Client: The target is sarcosine oxidase subunit gamma from unclassified Alphaproteobacteria, possibly just one domain of it: MVDRTSALDKNYEIVKKINDEKVNLIFNRNINLQITQVAAWPDTVSKVELIISKYLKILSLPRSNFAEDNDSFAIMRVEPLKWWILGSDIPLLSTEEGTTLDLSHSFTNIQISGPSAKLFLNRFLPLDLRDNSFPINKVASSAIHHVSVKLWLSRNGFQLFIPRGYAMSLWEIFQESATQFGYEIK

The starting minibinder is: SIQDPDEVLAYAKQQYNVDTEAGVREAIADLDAAIAKTKDPEDRQYLETRRDIIRQYLEDLKAERAAQ

The two are predicted to dock like this:
Amino acid sequence: MVDRTSALDKNYEIVKKINDEKVNLIFNRNINLQITQVAAWPDTVSKVELIISKYLKILSLPRSNFAEDNDSFAIMRVEPLKWWILGSDIPLLSTEEGTTLDLSHSFTNIQISGPSAKLFLNRFLPLDLRDNSFPINKVASSAIHHVSVKLWLSRNGFQLFIPRGYAMSLWEIFQESATQFGYEIK
Amino acid sequence: SIQDPDEVLAYAKQQYNVDTEAGVREAIADLDAAIAKTKDPEDRQYLETRRDIIRQYLEDLKAERAAQ
């Protein structure tokens, strides 16, 4: 185990003690992120949906700006013609059908949960995160300090996807702001 | 095309709570939406066959509950 990992564990304990045992935010980083992006053309979207659903062995894909997950994979419909598939591949598409792109090393995924998750996220995101505006499995594209991000409310909490090149700097900003809430890192 | 009803139900279990009528109705509604936007006749028929299988499962589930 590397010393960086040990330092993060110690930092977690220190922050927990300073904030009076009340933990209002929980952060969890997905260290095994696999993202396959699929894009269809306007006239092939139904064909691509069928290819993906057959491969993933599901009845149909989620509607625009929604996701679904199970024990094996997740699928986010990030735009009307574009999906992110987490934890699985898809078969090769012909160029007439659409395109695929491996984004596994292009993003960092941070899970944010706890009673203060919505208040915390609203310091950075101009999204209405109330339950009737942002229900379970809703997906949105937005920006934090001009960095394009994706947000998904899963059953386990908010899943935030940050471009790799900005992930460390945003994480430092998140930790500074999160101190006011009381947080832990899992 | 011929689809195995047990396989279609297994697919539904990955996305929906098929032990409840509400979960099965959600699956049917999502298939209806997918069918409505599908222009290719073969692709549409494929989805319609799945929906018919799930509709039959819903009726079977309702019949089992009425027998209890």

Consultant: All structures and binding effects discussed here are computed, not measured.

Client: What does D40Y + Y46F do to the binder?

Consultant: The pair is predicted to be tolerated, with no real change, so the starting design stays as the template. The binder does dock differently. Its loop residue Asp40 has no steady contact, whereas Tyr40 lies against target Arg63. In helix 3, Tyr46 rests on target Leu50 and Lys54, but Phe46 meets target Glu79 and Pro80.

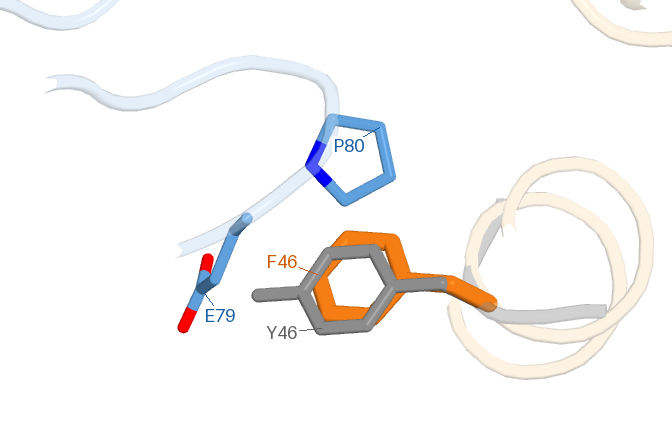
Y46F with the binders overlaid, near target Glu79 and Pro80; close-ups show old side chains in gray, new ones in orange and target residues in blue. These views use one predicted model apiece and draw its polar contacts as dashes; the text follows the consensus of the predictions, so the two can differ.

Client: And Q14F + D30E?

Consultant: This step is predicted to be severely damaging. In the template, helix 1's Gln14 hydrogen-bonds to target Asn70 and the backbone of target Lys57, which phenylalanine's ring cannot do. Helix 2's Asp30 lies near the like-charged target Glu68, and glutamate keeps that charge. The variant has no reliable placement, and either edit could be responsible.

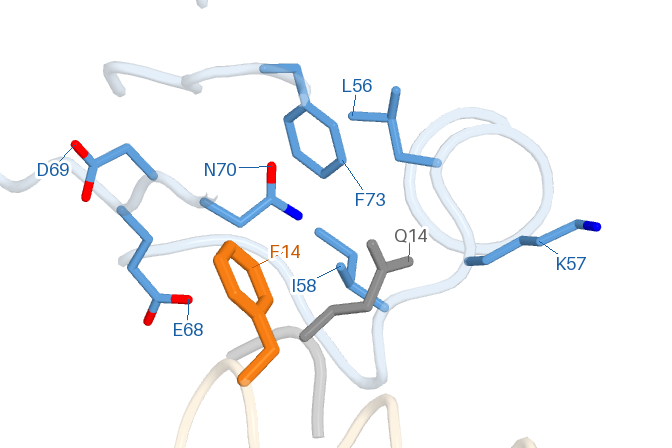
Q14F amid target residues including Lys57, Glu68 and Asn70.

Client: How about Y11M + A12L + Y46F?

Consultant: These are predicted to improve binding greatly, and they become the template. In helix 1, Met11 covers target Lys57, Ile58 and Leu59, as tyrosine did, while Leu12 replaces alanine against target Leu59. Phe46 keeps tyrosine's partners, target Leu50 and Lys54. Flexible methionine and larger leucine may fit the nonpolar surface more snugly, though no edit is isolated.

Elsewhere, binder Tyr16 gains a hydrogen bond to target Ser60, and binder Asp30 no longer crowds target Glu68. Target Leu59 loses its packing with binder Leu31 and its backbone bond with binder Arg50.

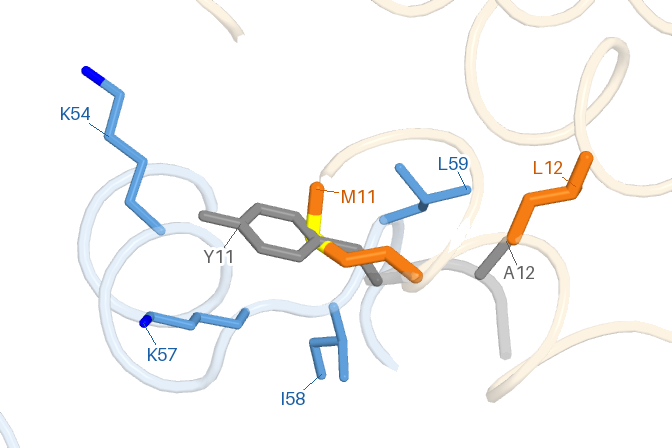
Y11M + A12L with target Lys54, Lys57, Ile58 and Leu59.

Client: What about Q14E + Q15F + F46K?

Consultant: Binding is predicted to be badly impaired, and no dependable pose emerges. Binder Gln14 only grazes target Asn70 in this template, but its neighbor Gln15 touches target Ile58 and hydrogen-bonds to target Glu68 and the backbone of Leu59 and Ser60. Phenylalanine cannot supply those bonds. Lys46 also puts a charge where a ring lay on target Leu50, so there are several possible causes.

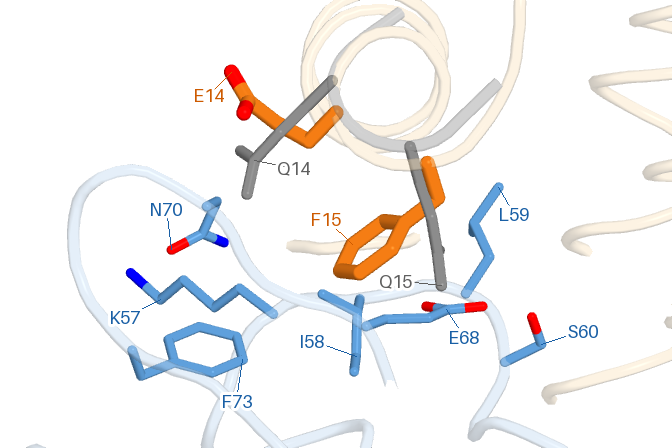
Q15F + Q14E overlaid on the template's pose, near target Ile58, Leu59, Ser60, Glu68 and Asn70.

Client: What comes of T49N + I54V, both in helix 3?

Consultant: They are predicted to be advantageous, and both enter the template. Binder position 49 makes no steady contact as threonine or asparagine, and the smaller Val54 only brushes target Leu59, on which isoleucine packed. Binder Arg50 gains a hydrogen bond to target Ser53, which may help, but the edited residues' own contacts don't explain the gain.

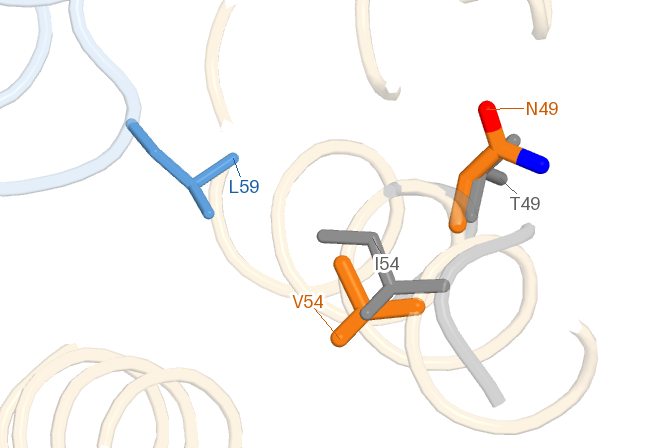
I54V + T49N with target Leu59.

Client: And E7H, in helix 1?

Consultant: It is predicted to impair binding, so the template keeps glutamate. Binder Glu7 forms a salt bridge with target Lys57, while the mostly neutral histidine finds no lasting partner. Losing the charge pair probably outweighs the bond that binder Arg50 regains to the backbone of target Leu59.

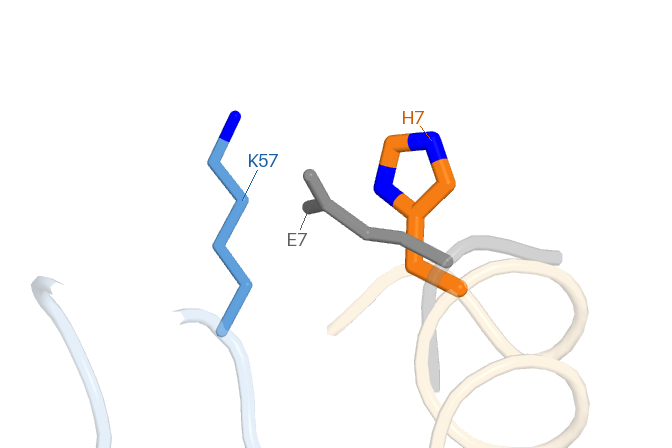
E7H with target Lys57.

Client: What happens with Q14L + D30L?

Consultant: The pair is predicted to be very damaging. In the template, binder Gln14 skims target Ile58 and Asn70, and binder Asp30 skims target Ser60. The variant docks another way, with Leu14 on target Trp41 and Leu30 on target Asp43. Two greasy side chains at a polar rim may favor a different placement.

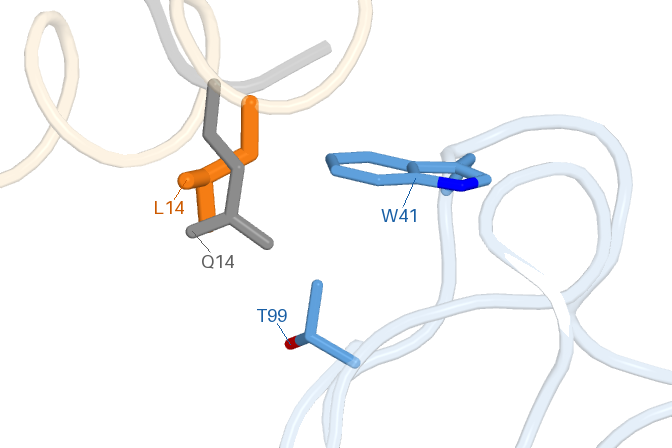
Q14L with the binders overlaid, near target Trp41 and Thr99.

Client: How does D43L + R50H fare?

Consultant: It is predicted to impair binding sharply, leaving no trustworthy pose. Both sites are in helix 3. Binder Asp43 forms a salt bridge with target Lys47 and touches target Leu50. Binder Arg50 lies on target Leu59 and hydrogen-bonds to target Ser53 and the Ile58 backbone. Leucine has no charge and histidine lacks arginine's reach, so two anchors are probably lost together.

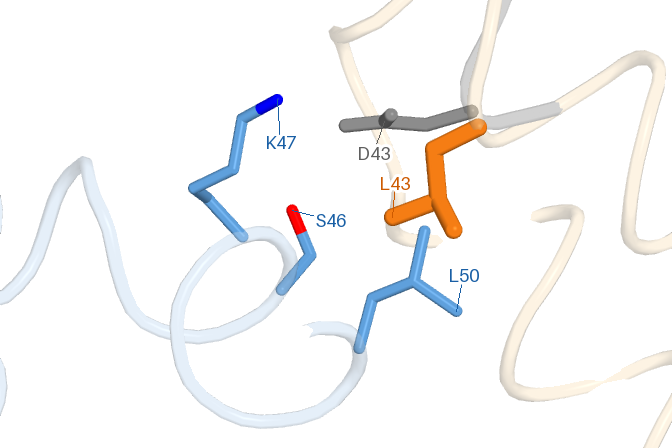
D43L overlaid on the template's pose, near target Ser46, Lys47 and Leu50.

Client: And Q15V + D30N + L31Y?

Consultant: This step is predicted to be heavily damaging, with no convincing docking. Valine cannot make binder Gln15's hydrogen bonds to the target's Leu59–Ser60 backbone and Glu68. In helix 2, Asp30 and Leu31 have only glancing contact with target Ser60 and Leu59, respectively. That makes Gln15 the likeliest loss, although bulky Tyr31 could also disturb the binder's fold.

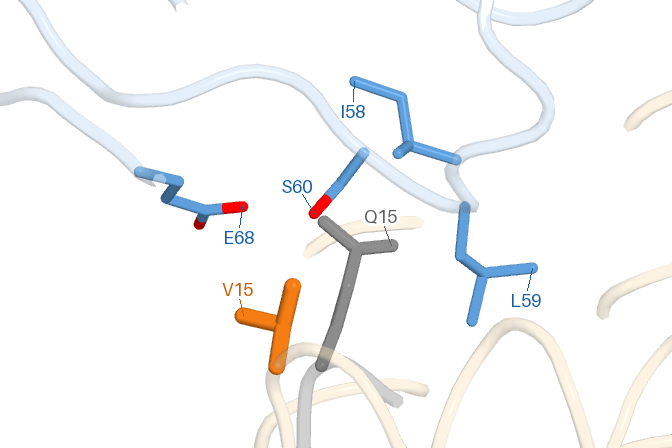
Q15V overlaid on the template's pose, near target Ile58, Leu59, Ser60 and Glu68.

Client: What about D43E alone?

Consultant: It is predicted to be damaging. Binder Glu43 still touches target Lys47 and Leu50, but aspartate's salt bridge to that lysine disappears, and binder Arg50's renewed bond to the target Leu59 backbone does not compensate. One extra methylene seems to misplace the carboxylate, so length matters as well as charge.

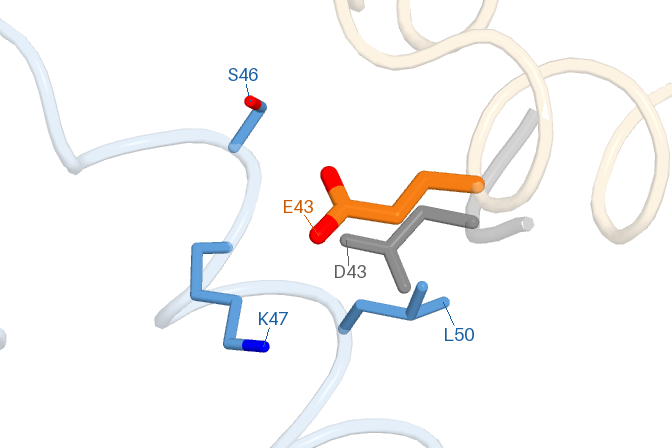
D43E with target Ser46, Lys47 and Leu50.

Client: What does M11Q + Q15D + D43K do?

Consultant: Together they are predicted to impair binding severely, and the binder finds no reliable position. Gln11 is more polar than the methionine covering target Lys57 to Leu59. Asp15 lacks glutamine's hydrogen-bond donor and would face the acidic target Glu68. Lys43 would turn the attraction to target Lys47 into repulsion. Any of these could contribute.

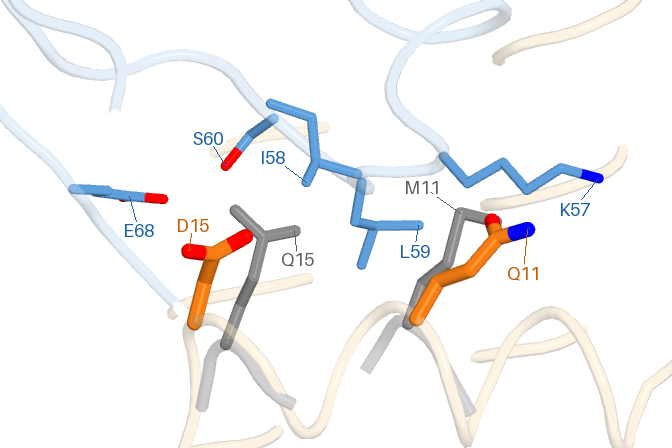
Q15D + M11Q overlaid on the template's pose, near target Lys57 to Ser60 and Glu68.

Client: And F46Y + L47E, in helix 3?

Consultant: These are predicted to be damaging. Binder Tyr46 still rests on target Leu50 and Lys54, and binder Glu47 takes leucine's place on that same Leu50. Binder Arg50 loses its bond to target Ser53. Adding a hydroxyl and a charge beside a nonpolar target residue plausibly costs something, even with the packing retained.

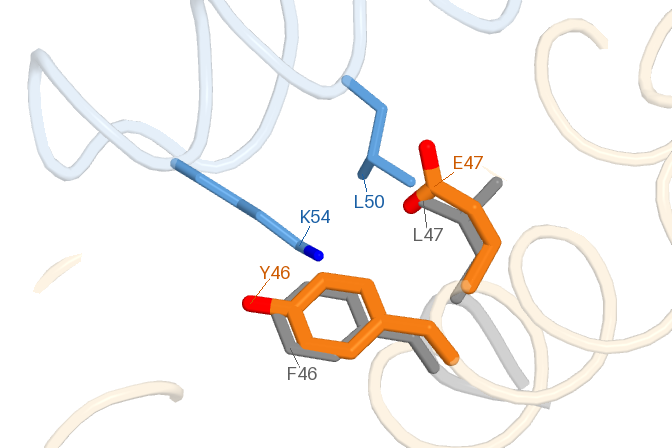
F46Y + L47E with target Leu50 and Lys54.

Client: How about A34H, in helix 2?

Consultant: It is predicted to improve binding and joins the template. Binder Ala34 has no steady target contact. Histidine reaches the target helix, packing against Ser46, Glu49 and Leu50 and hydrogen-bonding to the Ser46 backbone. Its polar ring appears to fill unused space on a surface that is partly polar and partly oily.

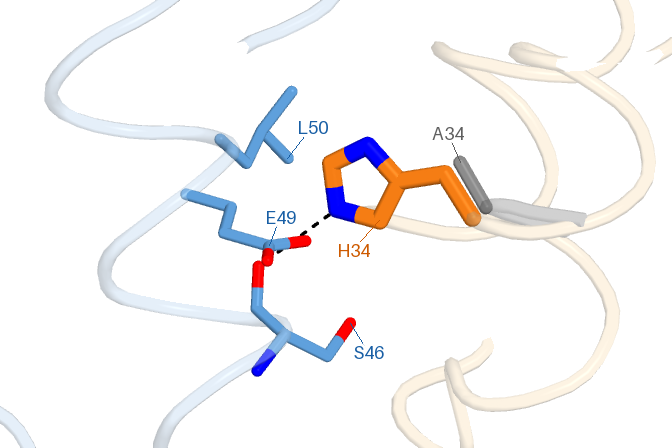
A34H with target Ser46, Glu49 and Leu50.

Client: What follows from L12P + K37Y?

Consultant: Binding is predicted to be greatly impaired, with no credible pose. Proline removes the leucine resting on target Leu59 and probably distorts helix 1. In helix 2, Lys37 forms a salt bridge with target Glu49, despite lying near the positive target Arg77, and tyrosine cannot replace that charge pair.

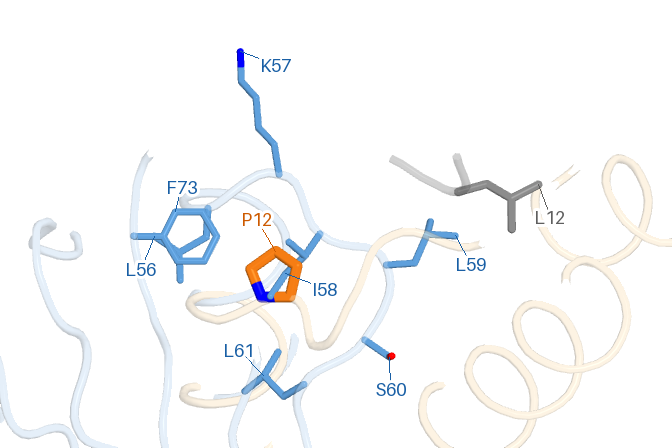
L12P overlaid on the template's pose, near target Leu56 to Leu61 and Phe73.

Client: And M11E + L12A + K37R?

Consultant: The combination is predicted to be damaging. Binder Glu11 keeps methionine's contact with target Lys57 and Ile58 but loses Leu59, which binder Ala12 now scarcely reaches. Binder Arg50 also leaves target Leu59 and Ser53. Binder Arg37 preserves the bridge to target Glu49, and binder Asp43 adds packing on target Lys47. Uncovering Leu59 therefore seems the main cost.

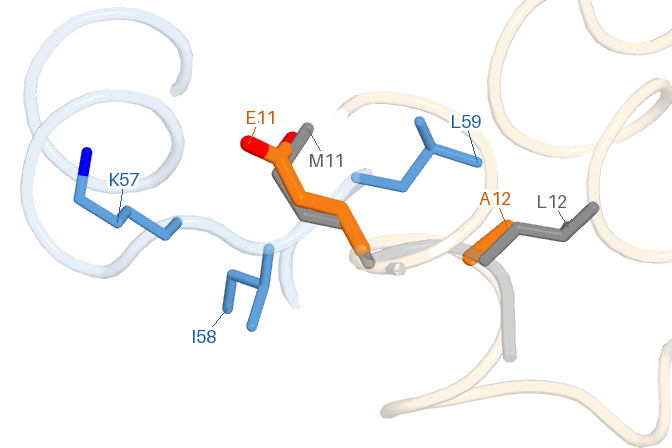
M11E + L12A with target Lys57, Ile58 and Leu59.

Client: What about L12H?

Consultant: By itself it is predicted to impair binding drastically. Binder His12 still touches target Leu59, but binder Gln15 loses its packing on target Ile58 and both bonds to the target's Leu59–Ser60 backbone. The rigid, polar ring probably fits less well than leucine and unsettles that nearby anchor.

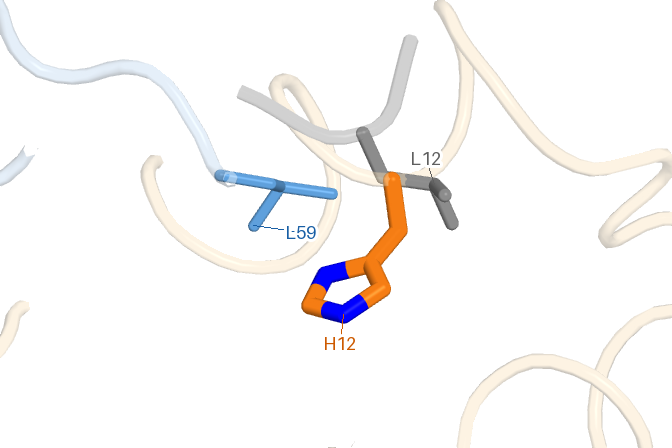
L12H with target Leu59.

Client: And F46E + L47Q?

Consultant: This pair is predicted to be damaging, so the template stands. Binder Glu46 stays on target Leu50 and forms a salt bridge with target Lys54, but binder Gln47 barely reaches target Leu50 and Glu49. Binder His34 loses target Ser46 and Glu49, bonding instead to the target Leu61 backbone. Binder Gln14 and Asp43 gain hydrogen bonds to the target's Leu56 backbone and Ser46, respectively. The new polar contacts apparently cannot repay the lost nonpolar packing and the disturbed histidine.

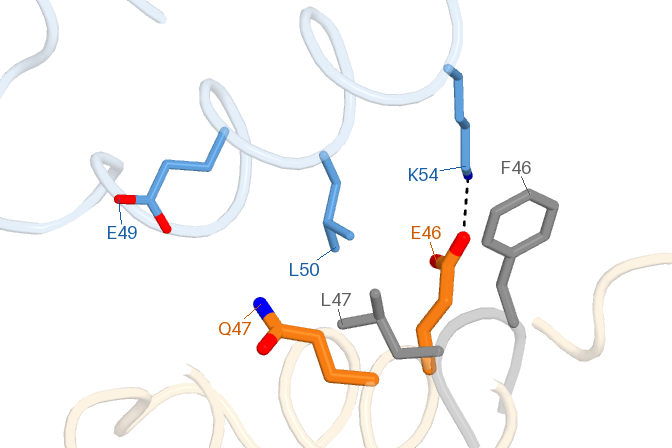
F46E + L47Q with target Glu49, Leu50 and Lys54.

Client: Which design comes out best overall?

Consultant: The template carrying Y11M + A12L + A34H + Y46F + T49N + I54V, which is predicted to bind far better than the start and has a confidently modelled interface: SIQDPDEVLAMLKQQYNVDTEAGVREAIADLDAHIAKTKDPEDRQFLENRRDIVRQYLEDLKAERAAQ

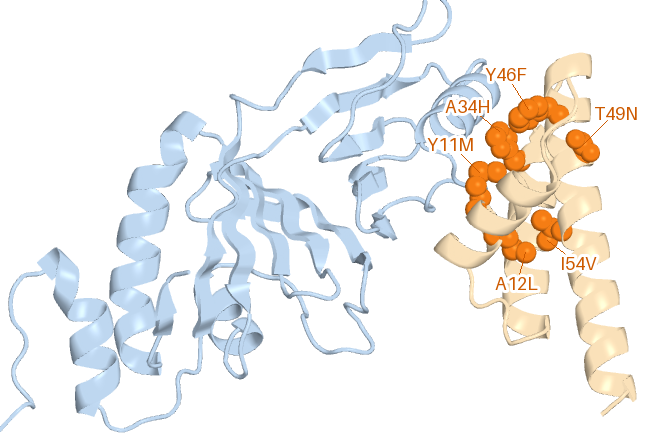
The final complex, with the target pale blue, the binder pale orange and side chains that differ from the start as orange spheres.

Client: So what does this target want from a binder?

Consultant: The predictions favor nonpolar cover for two target patches. Binder Met11 and Leu12 lie on the loop around Ile58 and Leu59, and binder Phe46 and Leu47 lie on the helix at Leu50. Well-placed hydrogen bonds surround them: binder Gln15 to target Glu68 and the loop backbone, Tyr16 to target Ser60, Arg50 to target Ser53 and the Ile58 backbone, and His34 to the target Ser46 backbone.

They also favor a short acid at binder position 43 for target Lys47, a positive residue at 37 for target Glu49, and keeping Glu7, which pairs with target Lys57 in an earlier template.

They argue against charged or strongly polar replacements on the two patches, histidine or proline at binder position 12, and lengthening Asp43. Every step that replaces binder Gln14 or Gln15 is predicted to be very damaging, although neither is ever changed alone.